The binder covers an exposed strand of an XdhC/CoxF family protein from Alphaproteobacteria, together with the proline-rich stretch that follows it and a neighbouring loop. The target chain shown may be one domain of that protein. The binder is a 75-residue minibinder that lays one of its own strands alongside the target's, pairing backbone to backbone. All structures here, and all changes in binding, come from computation rather than measurement.

Target: MVESADGTQLFLTVSVPPPRLVLIGAVHISQALVPMAQIAGFDVVVIDPRTAFATPERFPGGTLLAEWPEDVQDQVALDPYTAVAALTHDPKIDDAPLRAALAAGCFYVGALGSRKTHARRRERLLEAGVSAADFERLDAPIGADIGAASPAEIAVAVLANVIRALRKGPETAS

Starting binder: MKRFEYEIEMRYFDREEILEIVKKIVEKIAKKYPRSNIFVDVIISREKIKKGSSPSWPYGYKVKIIVTVEPIKNQ

Each trial makes one replacement in the parent, the best design up to that point.

## Trial 1: I44L

The I44L variant is predicted to bind less strongly than the parent. Binder I44 sits in the pairing strand, where its backbone hydrogen-bonds to target S15 and its side chain rests against V16 and P17. With leucine, the model finds no reliable placement for the binder, so the new contacts cannot be read. Isoleucine branches close to the backbone and favors strands, whereas leucine carries the same bulk farther out. Shape may therefore matter here as well as hydrophobicity.

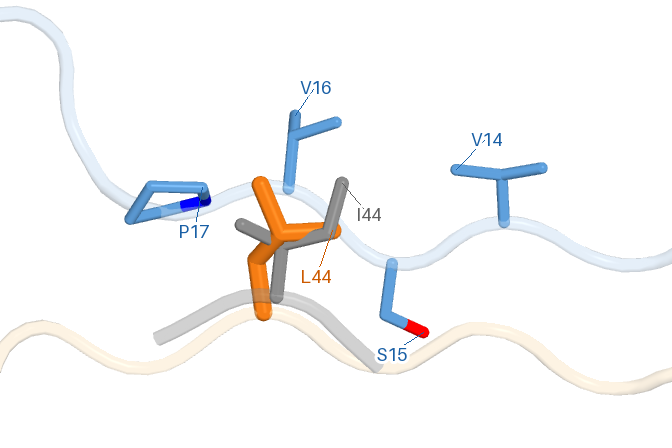
I44L laid onto the parent's pose near target V14, S15, V16 and P17, with the old side chain gray, the new one orange and target residues blue. In every panel, a dashed line is a polar contact in that particular model; the text goes by what most predictions agree on, which may be fewer bonds.

## Trial 2: F13L

With F13L in place, the target is predicted to be engaged worse than by the parent. F13, in a binder loop, lies against target V16 and Y81 and makes a backbone hydrogen bond to D79. The variant's docking is too uncertain to interpret. Leucine remains nonpolar but is smaller and has no flat ring, so it probably fills the space by V16 and Y81 less well.

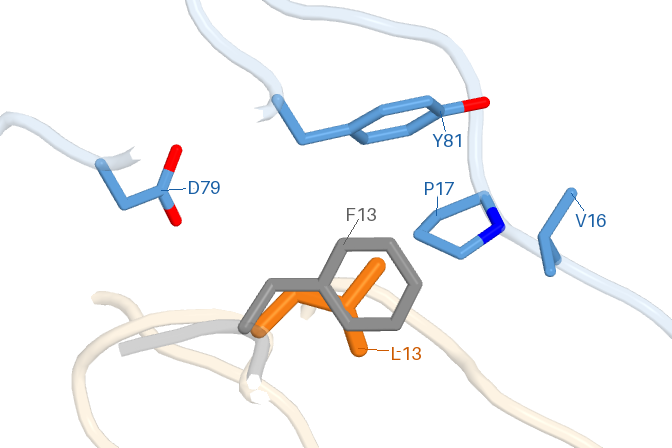
F13L laid onto the parent's pose, with target V16, P17, D79 and Y81.

## Trial 3: R46Q

Note on R46Q: predicted binding goes down. Binder R46, toward the end of the pairing strand, forms a salt bridge with target D43 and lies against target R20 despite their shared positive charge. Glutamine leaves the complex without a dependable pose. It is shorter and neutral, which suggests that the bridge and arginine's long contact surface outweigh any repulsion from R20.

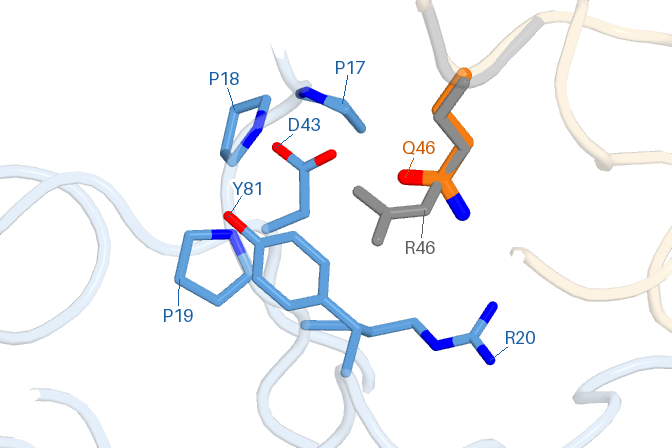
R46Q laid onto the parent's pose, with target P18, R20, D43 and their neighbours.

## Trial 4: V26T

So, V26T versus the parent: they are predicted to bind about the same. V26, in the binder's first helix, touches target L10, and threonine keeps that contact. The two side chains have nearly the same shape, and this spot appears to tolerate a hydroxyl in place of a methyl. The parent keeps valine.

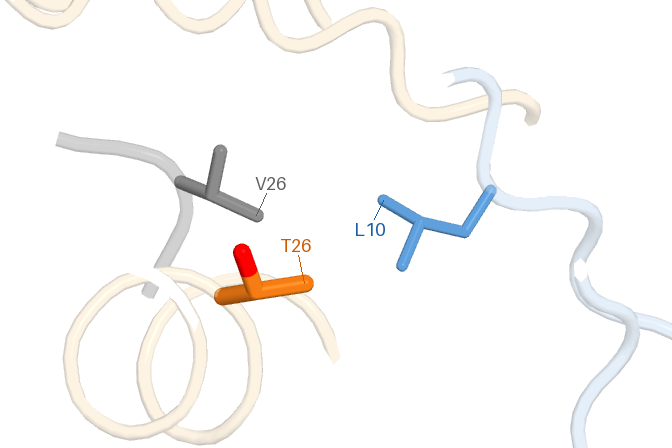
V26T beside target L10.

## Trial 5: R35K

Set against the parent, the R35K variant is judged about equivalent in predicted binding. Binder R35, in the loop leading into the pairing strand, only grazes target D6 and T8. Lysine retains the positive charge and brushes T8 alone. So light a contact probably contributes little with either residue, and the replacement is not kept.

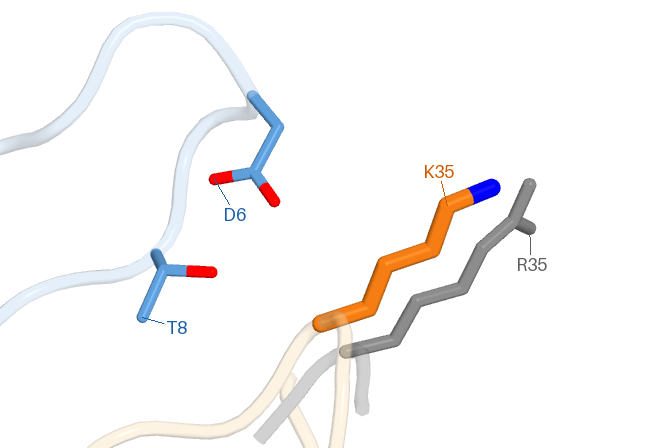
R35K near target D6 and T8.

## Trial 6: S56N

The binder bearing S56N is expected to engage the target about as tightly as the parent does. S56, in a binder loop, hydrogen-bonds to target Q75, while asparagine makes no lasting contact with the target. The bond seems dispensable, perhaps because water can satisfy these polar groups equally well. The starting design remains the parent.

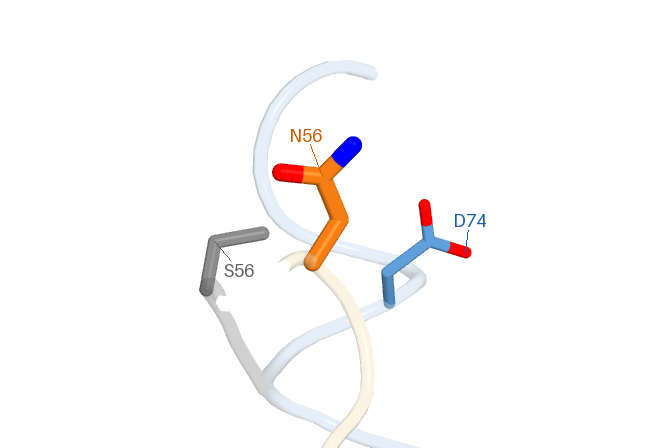
S56N near target D74, with the old binder laid onto the new pose.

## Trial 7: F39Y

The F39Y variant is modelled as binding about as strongly as the parent. F39, in the binder's pairing strand, rests against target F11, and tyrosine does likewise. The aromatic ring is preserved and the added hydroxyl finds no evident partner, which fits the neutral result. Phenylalanine stays.

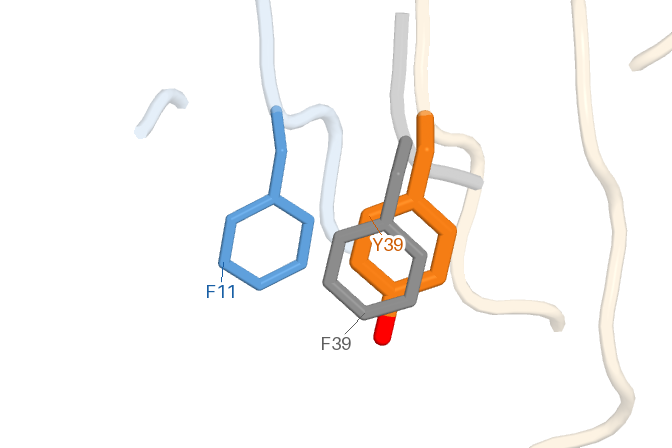
F39Y beside target F11.

## Trial 8: Y59E

With Y59E in place, the target is predicted to be engaged better than by the parent. Y59, in the binder's third strand, has no persistent contact with the target. Glutamate forms a salt bridge with target R20 and a hydrogen bond to the backbone of A77, and the adjacent binder residue P58 now touches target D74.

A carboxylate suits this spot, since it can both pair with arginine and accept a bond from a backbone NH. It may also ease the meeting of like charges between target R20 and binder R46. Y59E is carried forward, and this variant becomes the parent.

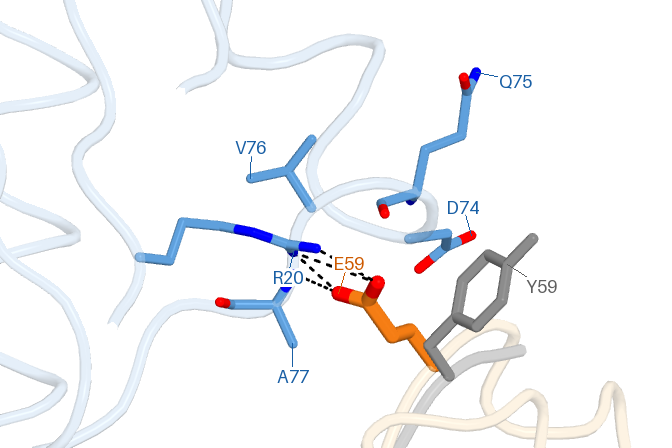
Y59E with target R20 and D74 through A77, the old binder laid onto the new pose.

## Trial 9: D41N

Note on D41N: predicted binding stays about where it is. Binder D41 lies in the pairing strand but only skims target T13. Asparagine has a similar size without the charge, and lightly touches T13 and S15. Neither forms a firm side-chain interaction with the target, and the parent is unchanged.

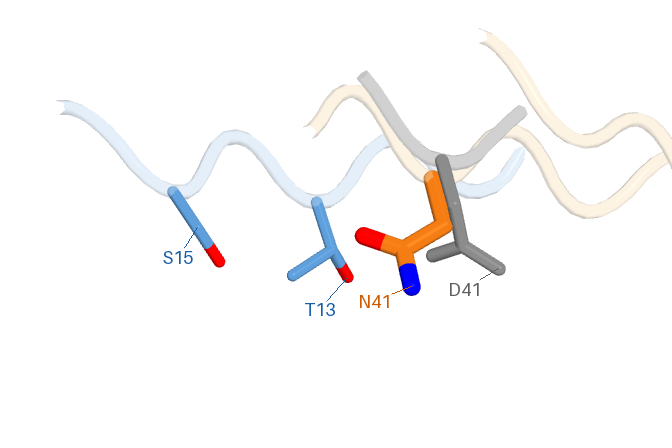
D41N near target T13 and S15.

## Trial 10: D41K

So, D41K versus the parent: computed binding is about the same. Lysine, like aspartate, makes only glancing contact with target T13. Elsewhere, binder R35 settles against target D6, with no clear benefit. Negative, neutral and positive residues all fare alike at position 41, so its charge appears to matter little. Aspartate is retained.

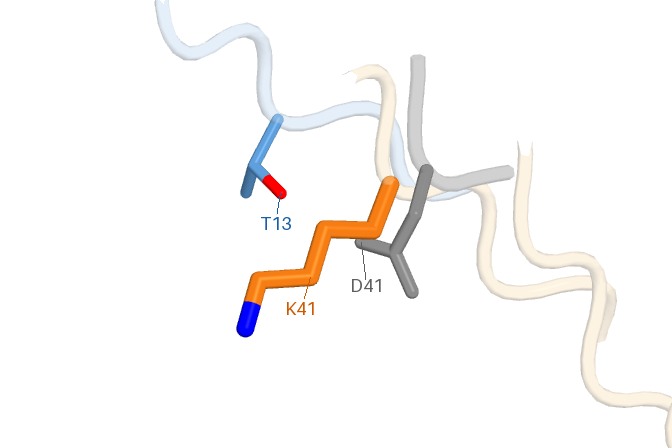
D41K near target T13.

## Trial 11: V42M

Compared with the parent, the V42M variant has roughly equivalent predicted binding. Binder V42 pairs through its backbone with target T13 and S15, and its side chain meets V14. Methionine preserves all of this, so there seems to be room for a longer nonpolar chain. Binder R11 gains a hydrogen bond to the backbone of target Q73 and binder I43 comes against target S15, while P58 loses touch with D74. These shifts bring no net gain, and valine stays.

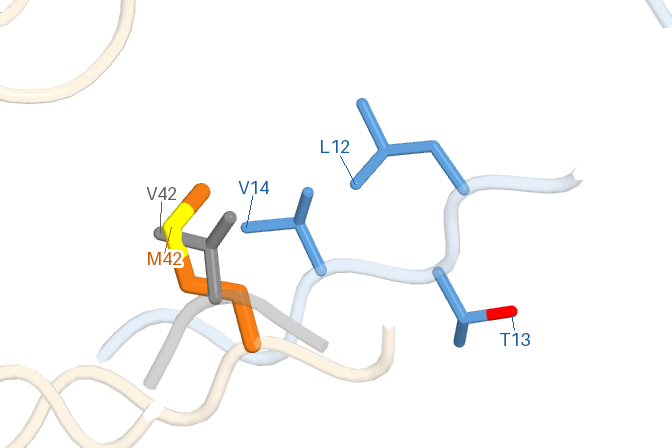
V42M with target L12, T13 and V14.

## Trial 12: R35Y

The binder bearing R35Y is predicted to engage the target about as tightly as the parent does. In this parent, binder R35 makes a backbone hydrogen bond to target T8, whereas tyrosine just brushes that residue. Binder N37 picks up a bond to the backbone of target Q9, and the P58 contact with D74 disappears. Together with R35K, this suggests that position 35 is permissive. The replacement is set aside.

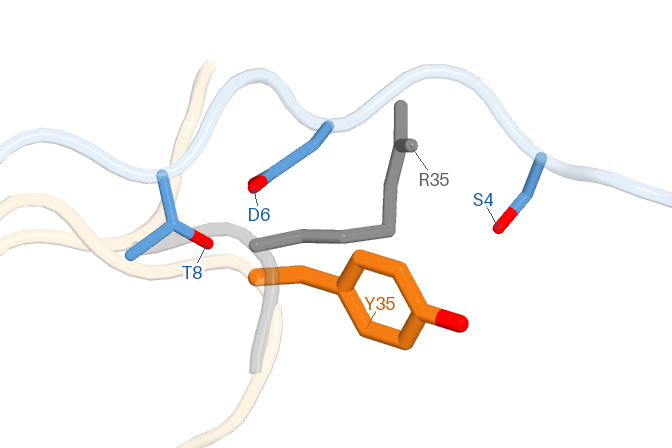
R35Y near target S4, D6 and T8.

## Trial 13: N37K

The N37K variant is expected to bind about as strongly as the parent. N37, early in the binder's pairing strand, lies against target F11. Lysine does too, plausibly through the nonpolar part of its chain. Binder I72 loses its contact with target G7 at no apparent cost. Asparagine remains.

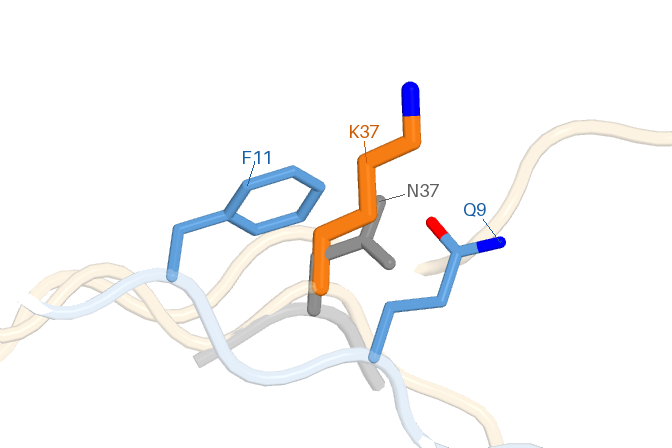
N37K with target Q9 and F11.

## Trial 14: R46G

With R46G in place, the target is predicted to be engaged far worse than by the parent. Binder R46 now hydrogen-bonds to the backbone of target P18, besides bridging to D43 and lying against R20. The glycine variant cannot be placed on the target with confidence. Glycine removes the whole side chain and may also loosen the strand. Since glutamine is unfavorable too, arginine's charge and reach both seem likely to matter, and R46 is kept.

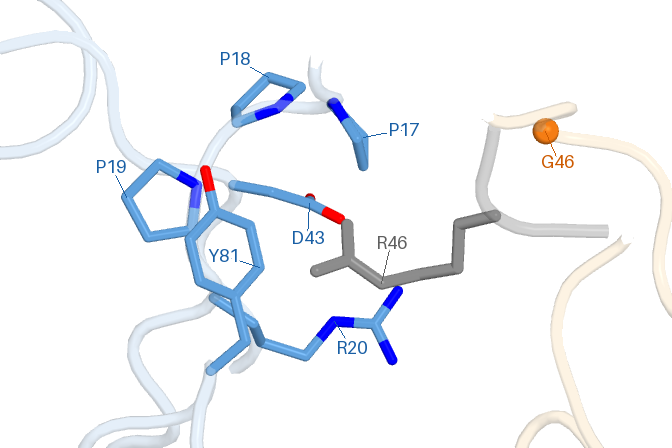
R46G laid onto the parent's pose, with target P18, R20, D43 and their neighbours.

## Trial 15: P58V

Note on P58V: predicted binding goes up. P58, in the binder's third strand, touches target D74, and so does valine. The differences lie elsewhere: binder K51 forms a salt bridge with D74, R11 hydrogen-bonds to the backbone of target Q73, and R35 rests against target D6.

The R11 and R35 contacts each appear in an earlier variant without helping, which makes the K51 bridge the likelier contributor. Valine also suits a strand better than proline, restoring a backbone NH and lifting the ring's constraint, and this may let the segment settle against the target loop. The contacts alone do not establish the cause. P58V is carried forward.

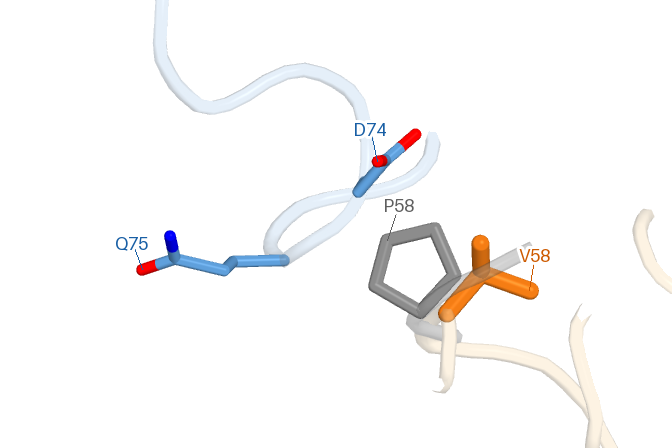
P58V with target D74 and Q75.

## The resulting design

The best design is P58V+Y59E. It is predicted to bind far better than the starting design, and its interface is modelled with confidence.

Final binder: MKRFEYEIEMRYFDREEILEIVKKIVEKIAKKYPRSNIFVDVIISREKIKKGSSPSWVEGYKVKIIVTVEPIKNQ

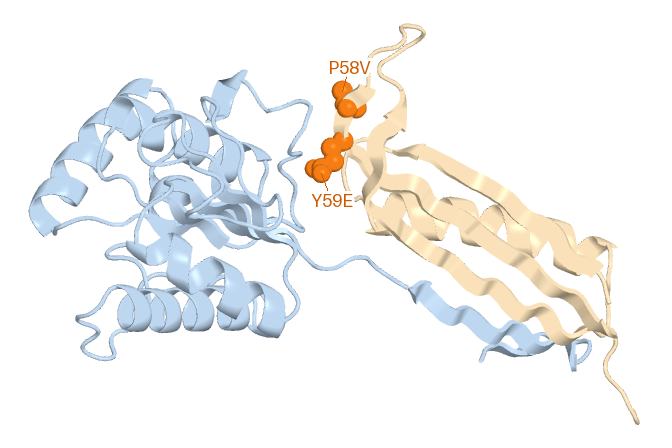
The final complex, with the target pale blue, the binder pale orange and the replaced side chains V58 and E59 as orange spheres.

## What this target wants

The predictions favor a binder strand that pairs with target Q9 through S15. Binder S36, I38, V40, V42 and I44 supply the backbone hydrogen bonds, and the nonpolar side chains among them cover target L10, L12, V14, V16 and P17. Position 42 accepts valine or methionine, but position 44 prefers isoleucine to leucine. At binder position 13, an aromatic ring against target Y81 is favored.

Beyond the strand, the predictions favor complementary charges: binder R46 facing target D43, and binder E59 facing target R20 while also bonding to the backbone of A77. Valine is preferred to proline at position 58, beside target D74, which pairs with binder K51 in the final model.

Binder positions 26, 35, 37, 39, 41 and 56 tolerate the replacements tried but gain nothing from them. The changes to avoid, by these predictions, are leucine at 13 or 44 and, above all, stripping the long, positively charged side chain from position 46.